The target is the gliding motility lipoprotein GldH from Flavobacteriales: MFNEYNSMPMAWHKDSVVKFNFQIKDSFARYNTYIKVRLNDEYMFNNIYVIAALENAQGLLLIDTLEYPMALNEGELIGRKFINIVENKLLHKENFTLVKDVEYKFSIKHAMRLINKTKGLESLEGILDIGYSVEKVK

The starting binder is a nanobody (VHH): QWQLVESGGGLVQAGGSLRLSCTASGFTISNRRAGWYRQTAGNEREWVAFINRNGDTFYADSVKGRFTISRDNAKNTVYLQMNSLKPEDTAVYYCAAAPSKFTPALHWGQGTPVTVSS

The two are predicted to dock like this:
């Protein structure tokens, strides 16, 4: 089972790629993988767009552009709430077979764009931590 | 029992174009992850272009704007249109595709060589 976070000491810059290296121990099991996000109330958007990729030593295995809701229409952040932090566990891949003793690299970057604004969105405020977990289904 | 067969490689002058084809047999390519990779002598394979299940396309920085990946479901074929070719594009090009949505693993073709003369 893999479960790690990378903290954002500053806002999540568009060029910052968060990376996780992992292996699994049981090729006969199935796995669910999750993107994990810890937010505070500085986060100003109802959703998050990310680009997520998985690689092994031979290169890219998959890449997805993903959209996840982060807030209700009234602006309330979705997720598990603590005092000043909201935690989200976002399904990326379900029921996946993986090969033991393979070094996988999971990479994620944000892909947010400003709509109808003249300012570019280079850094995403309110993101405290980006995490990744790989969990055995059986 | 699954096969991927690449074709369309060859010799071309710098600035020229080639279209690579990758035809799948034993499984359908529609709604499957597929990609093109290349390898030069003495180096590891590198990713070039990728098309995901939804048809979204992605490119390595070195080829962005010059190469286009596409999929023709009726012909069970994935294409790589290579324009504005440079000598550094010289490599053996491999097609790869996922036989299932439940695995990151890709199956590989045998490769088609591309040579770009300066």
């Amino acid at each position: 089972m893999f479960n790690e976070y990378n903290s954002m000491p500053m806002a999540w810059h568009k060029d910052s790629v968060v990376k996780f290296n992992f292996q699994i121990k049981d090729s006969f099991a199935r796995y669910n993988t999750y993107i994990k996000v810890r937010l505070n109330d500085e986060y100003m958007f109802n959703n998050i767009y990310v680009i997520a990729a998985l690689e092994n030593a031979q290169g890219l295995l998959l890449i997805d552009t993903l959209e996840y809701p982060m807030a209700l229409n009234e602006g309330e952040l979705i997720g598990r709430k603590f005092i000043n932090i909201v935690e989200n566990k976002l399904l990326h891949k379900e029921n996946f077979t993986l090969v033991k003793d393979v070094e996988y690299k999971f990479s994620i970057k944000h892909a947010m764009r400003l709509i109808n604004k003249t300012k570019g969105l280079e850094s995403l405020e309110g993101i405290l931590d980006i995490g990744y977990s790989v969990e055995k289904v059986k | 029992q699954w096969q991927l067969v690449e074709s369309g490689g060859g010799l071309v002058q710098a600035g020229g174009s080639l279209r690579l084809s990758c035809t799948a047999s034993g499984f359908t390519i529609s709604n499957r992850r597929a990609g093109w990779y290349r390898q030069t002598a003495g180096n590891e394979r590198e990713w070039v272009a990728f098309i995901n299940r939804n048809g979204d396309t992605f490119y390595a920085d070195s080829v962005k704007g010059r190469f286009t990946i596409s999929r023709d479901n009726a012909k069970n074929t994935v294409y790589l249109q290579m324009n504005s070719l440079k000598p550094e594009d010289t490599a053996v090009y491999y097609c790869a595709a996922a036989p299932s949505k439940f695995t990151p693993a890709l199956h590989w073709g045998q490769g088609t060589p591309v040579t770009v003369s300066s």

The site on GldH comprises strand residues L54, L61 to T65, E94 to F96 and Y104, and loop residues R30, N56, Q58, L60, T97 to V99 and V102. Numbering runs sequentially along each chain, with no antibody scheme applied. All structures and outcomes here are computed predictions, and none has been measured.

Each design is made from the best one so far, the template, and compared with it. The first template is the starting nanobody, which cannot be placed on the target with confidence.

Design 1 makes the swap F102M in the binder's CDR3, where the phenylalanine has no assignable contacts. Taken alone, the variant is predicted to bind less tightly than the template. Methionine replaces a ring with a flexible chain, but the pose stays uncertain and no contacts explain the drop.

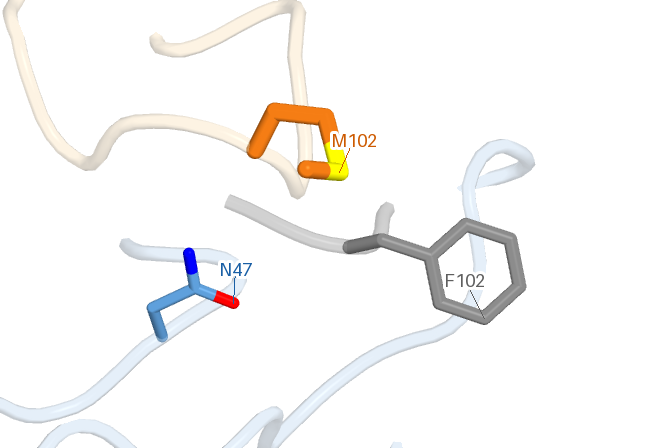
Overlay of F102M near target N47, with the old side chain gray, the new one orange and target residues blue. The close-ups each come from a single predicted structure, whose polar contacts are dashed; only those that persist from model to model count as bonds in the text.

Design 2 tries N52L in CDR2, exchanging an amide with no known partner for a hydrocarbon of similar size. The takeaway is that predicted binding deteriorates. Leucine's side chain cannot hydrogen bond, though without a reliable pose there is no telling whether that matters here.

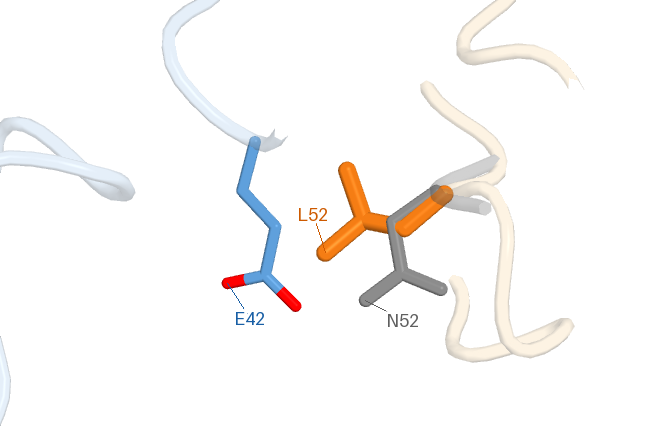
Overlay of N52L near target E42.

Design 3 pairs K101L with F102V in CDR3; neither old residue has a defined place on the target. Following these swaps, modelled binding is reduced. The loop gives up a positive charge and an aromatic ring, and the complex is still too uncertain to interpret.

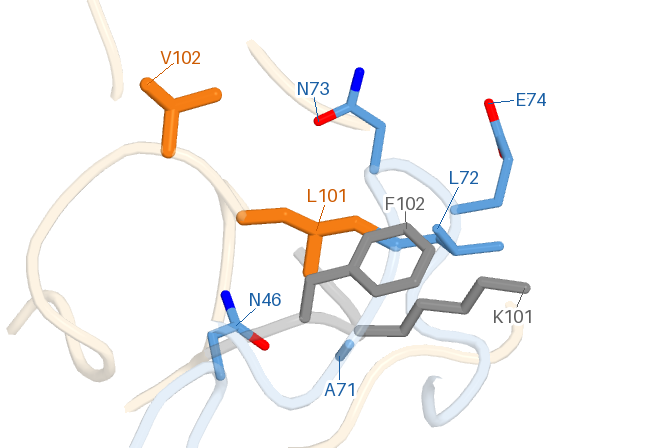
Overlay of K101L and F102V near target N46 and A71 to E74.

Design 4 combines R33I in CDR1 with F58M in CDR2, again with no established contacts beforehand. With this pair, the binder is expected to bind less avidly. No dependable pose emerges, and the cost cannot be assigned to either swap.

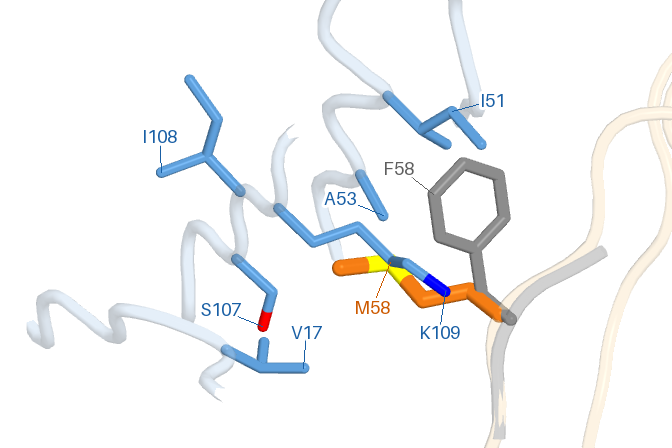
Overlay of F58M near target V17, I51, A53 and S107 to K109.

Design 5 returns to the unplaced CDR3 with F102L and P104Y. As long as both are included, the binder is predicted to underperform the template. The loop loses a proline and has its aromatic ring two positions along, but its contacts remain unresolved.

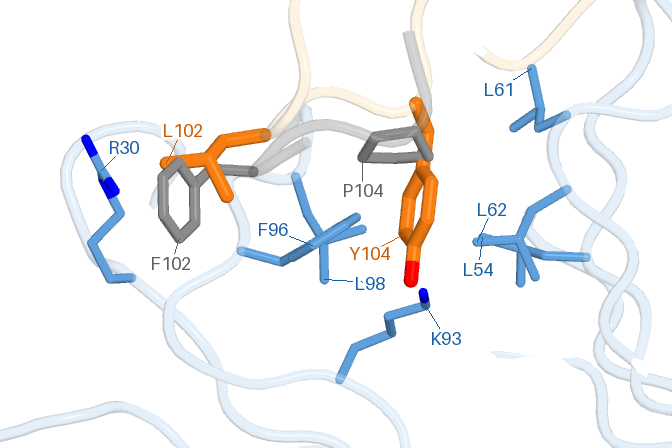
F102L and P104Y with target R30, L54, L61, L62, K93, F96 and L98.

Design 6 tries F102L with P104N, at the same two positions of unknown contact. Taken as a whole, the variant is computed to bind less tightly than the template. A small polar residue at 104 settles the pose no better than tyrosine does, and the shared F102L could contribute to both results.

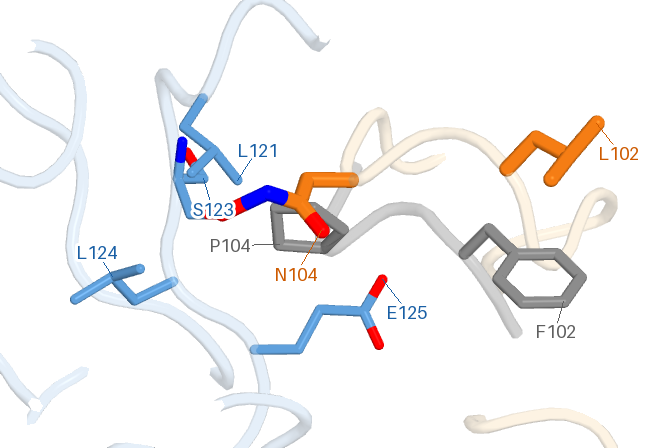
Overlay of F102L and P104N near target L121 and S123 to E125.

Design 7 makes F50M in CDR2, where the ring's partners are so far undefined. The upshot is that modelled binding worsens. The variant also lacks a trustworthy pose, leaving the cause open, and the starting nanobody remains the template.

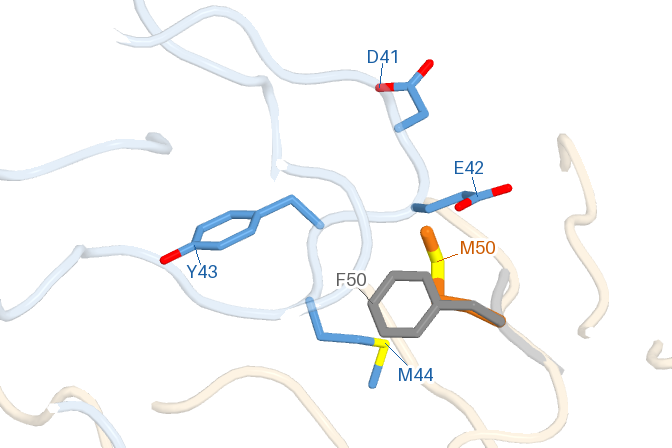
Overlay of F50M near target D41 to M44.

Design 8 combines F102Y with P104I, replacing two CDR3 residues that have no assigned partners. Following these swaps, predicted binding is enhanced, and this design becomes the template. The binder now has a credible pose. Its Y102 rests against target N95 and makes two hydrogen bonds with T97, one of them backbone to backbone. Its I104 sits among target L54, L62, F96, L98 and Y104. Covering that hydrophobic patch plausibly helps anchor CDR3, although the two swaps cannot be credited separately.

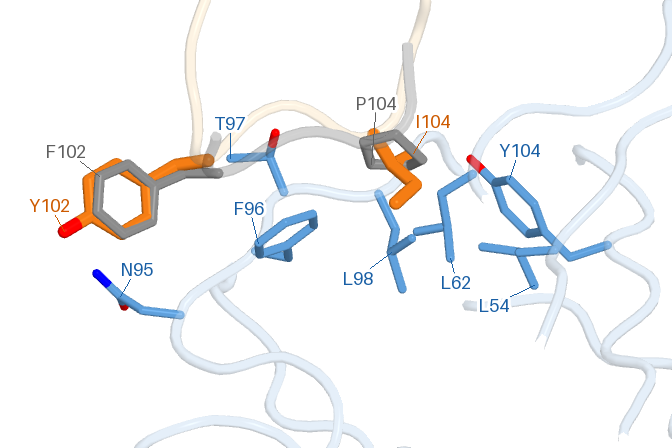
F102Y and P104I with target L54, L62, N95 to L98 and Y104.

Design 9 makes F50Y. In the new template, binder F50 lies across target L60, L61, L62 and I63. With F50Y, the binder is predicted to bind far less avidly, and it can no longer be placed reliably. The only addition is a hydroxyl, which probably finds either too little room or no polar partner against these aliphatic side chains.

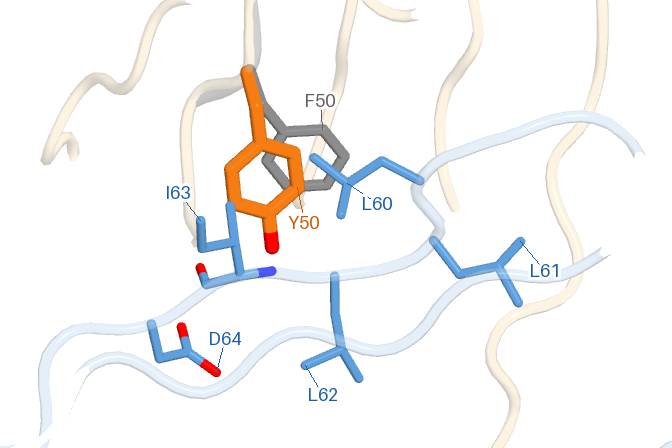
Overlay of F50Y beside target L60 to D64.

Design 10 joins F58V in CDR2 to L106N in CDR3. Binder F58 leans on target I63 and D64, while binder L106 touches target L61. As long as this pair is present, the binder is expected to fall far short of the template. The pose becomes uncertain. Both swaps remove nonpolar surface facing the same target strand, so either or both could be responsible.

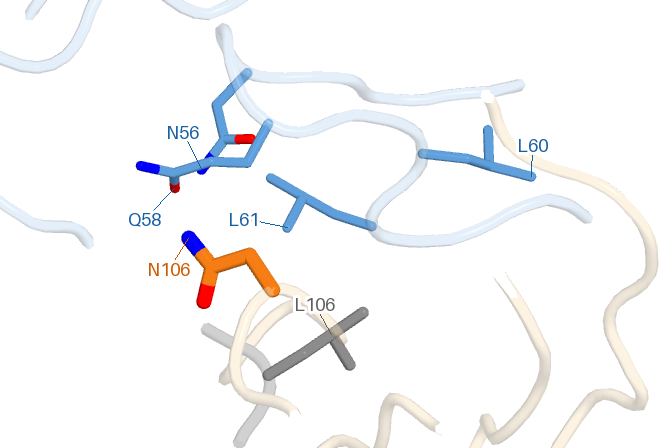
Overlay of L106N beside target N56, Q58, L60 and L61.

Design 11 makes F58Q, changing only the ring that meets target I63 and D64. Taken alone, this variant is predicted to bind far less tightly than the template. Again no reliable pose remains. Position 58 therefore matters in its own right, probably because a flexible amide cannot supply the broad, flat packing face of phenylalanine.

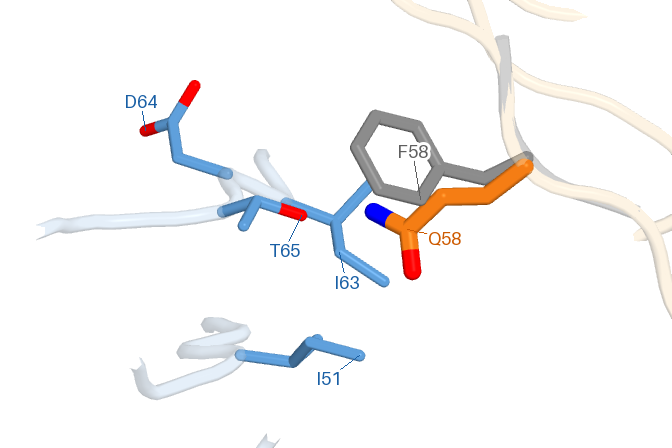
Overlay of F58Q beside target I51, I63, D64 and T65.

Design 12 shortens two CDR3 side chains with T103S and I104A. Binder T103 only grazes target F96 and T97, whereas I104 contacts target L54, L62, F96, L98 and Y104. The takeaway is that predicted binding improves greatly, and both swaps enter the template. S103 makes the same glancing contact as before. A104 keeps only F96 as a packing partner but gains a backbone-to-backbone hydrogen bond with target T97. A smaller side chain may let the two main chains approach more closely, though the serine could also contribute through the shape of the loop.

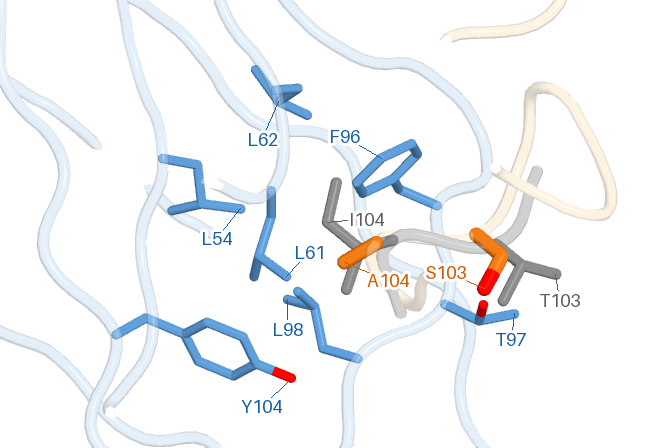
T103S and I104A with target L54, L61, L62, F96 to L98 and Y104.

Design 13 makes A104V, enlarging the alanine that touches target F96 and bonds to the T97 backbone. Following the swap, computed binding is reduced, so alanine stays. Valine keeps that hydrogen bond and reaches target L61, F96, L98 and Y104, so lost contacts do not explain the result. Its branch next to the backbone may crowd a close fit, and touching more residues need not mean fitting better.

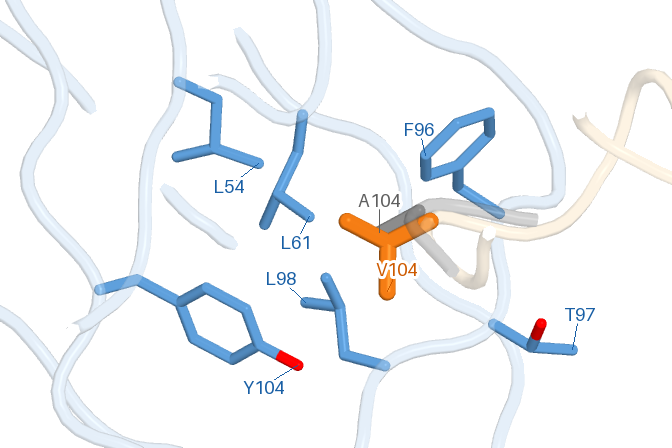
A104V with target L54, L61, F96 to L98 and Y104.

Design 14 makes A105E at a CDR3 position with no consistent target contact. With A105E, the binder is predicted to bind more avidly, and the swap is carried forward. The glutamate hydrogen bonds to target N56 and Y104 and lies against V99. It likely spans a gap that alanine cannot, offering its carboxylate to an amide and a phenolic hydroxyl at the rim of the hydrophobic patch.

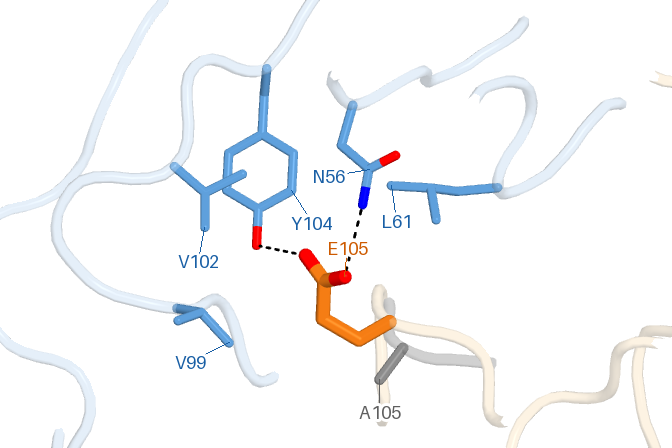
A105E with target N56, L61, V99, V102 and Y104.

Design 15 combines K101Q with A104P. Binder K101 just brushes target F96, while A104 rests on F96 and pairs with the T97 backbone. As long as these swaps are included, the binder is expected to trail the template. Q101 stays marginal. P104 contacts target L54, L61, F96 and L98, but the bond to T97 is gone. Binder Y102 also loses its packing against target N95, and binder E105 loses target N56 and V99. Proline, with a rigid ring and no backbone NH, is the likelier cause, although it is not tested alone.

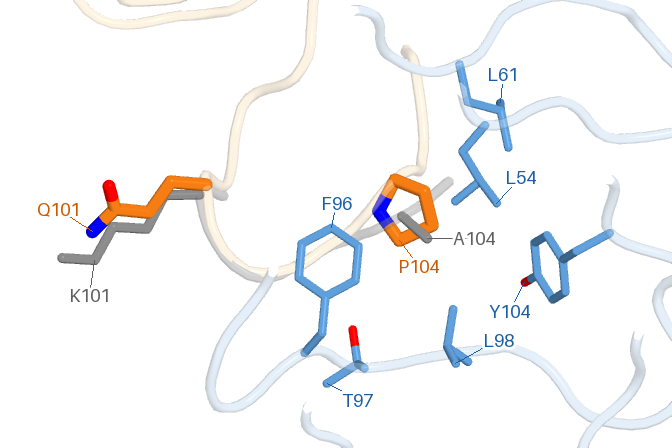
K101Q and A104P with target L54, L61, F96 to L98 and Y104.

Design 16 makes F50G at the CDR2 residue that covers target L60 to I63. On its own, the swap is predicted to leave binding far weaker than the template's. The pose is no longer dependable. Glycine presumably leaves the hydrophobic stretch uncovered and may loosen the binder's own backbone as well.

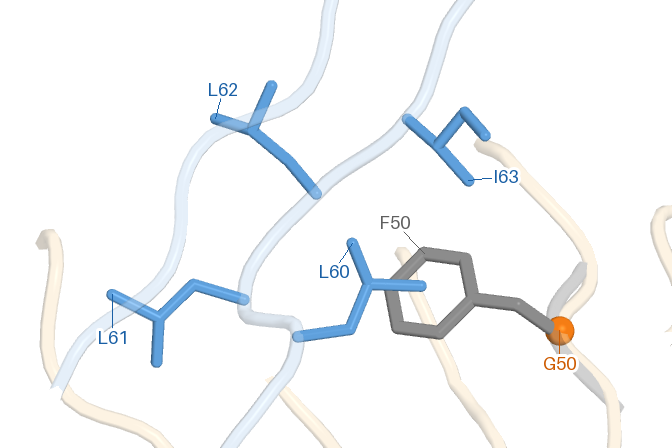
Overlay of F50G beside target L60 to I63.

Design 17 pairs Y102P with E105Q. Binder Y102 contacts target N95 and hydrogen bonds to T97; binder E105 bonds to target N56 and Y104 and touches V99. The takeaway is that modelled binding deteriorates sharply, and the binder cannot be placed with confidence. Proline may disrupt the backbone pairing, and glutamine is a weaker hydrogen bond acceptor than glutamate, but their effects cannot be separated.

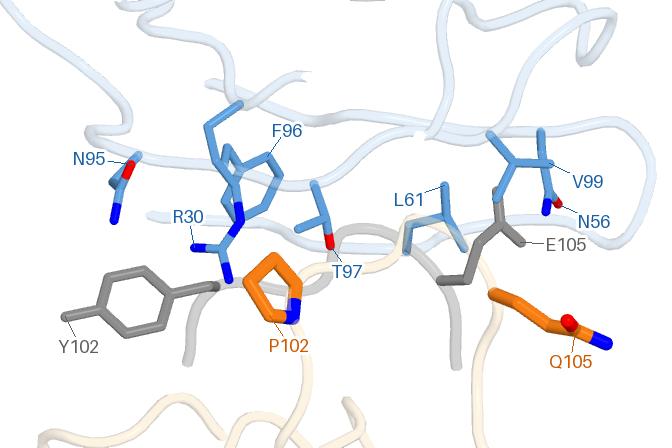
Overlay of Y102P and E105Q beside target R30, N56, L61, N95 to T97 and V99.

The best overall is design 14, which differs from the start by F102Y, T103S, P104A and A105E. Its predicted binding is far better than the starting nanobody's, and its interface is modelled with moderate confidence. Its sequence is: QWQLVESGGGLVQAGGSLRLSCTASGFTISNRRAGWYRQTAGNEREWVAFINRNGDTFYADSVKGRFTISRDNAKNTVYLQMNSLKPEDTAVYYCAAAPSKYSAELHWGQGTPVTVSS

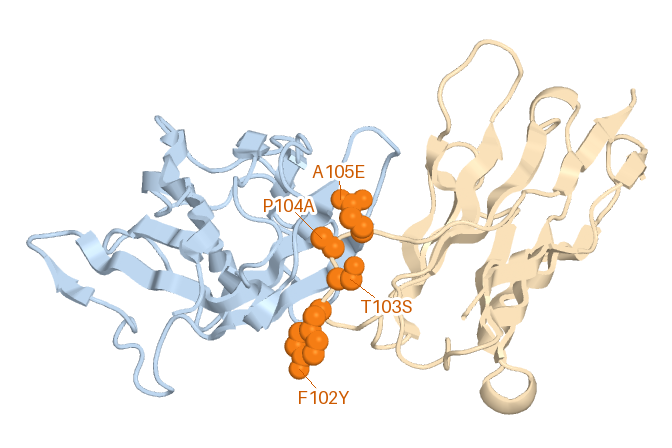
The whole final complex, with the target pale blue, the binder pale orange and side chains that differ from the start as orange spheres.

The predictions favor a binder that engages two stretches of GldH. Along target L60 to D64, they favor phenylalanine at binder positions 50 and 58. Methionine, tyrosine and glycine all fare worse at 50, as does glutamine at 58. In the final model, binder W47 and L106 add packing against target L60 and L61, respectively. Binder R33 and Y37 hydrogen bond to the backbone of this stretch, and binder N52 bonds to target D64, though these supporting roles are mostly not tested one at a time.

Along target N95 to V99, the predictions favor a CDR3 that pairs its backbone with T97. The preferred loop has tyrosine at 102 and serine at 103, each introduced only alongside another swap, then a small alanine at 104 and a glutamate at 105 that reaches target N56 and Y104. They disfavor removing either CDR2 ring, adding a hydroxyl at binder position 50, enlarging the alanine at 104 to gain contacts, and designs that put proline at 102 or 104, where the main chains meet.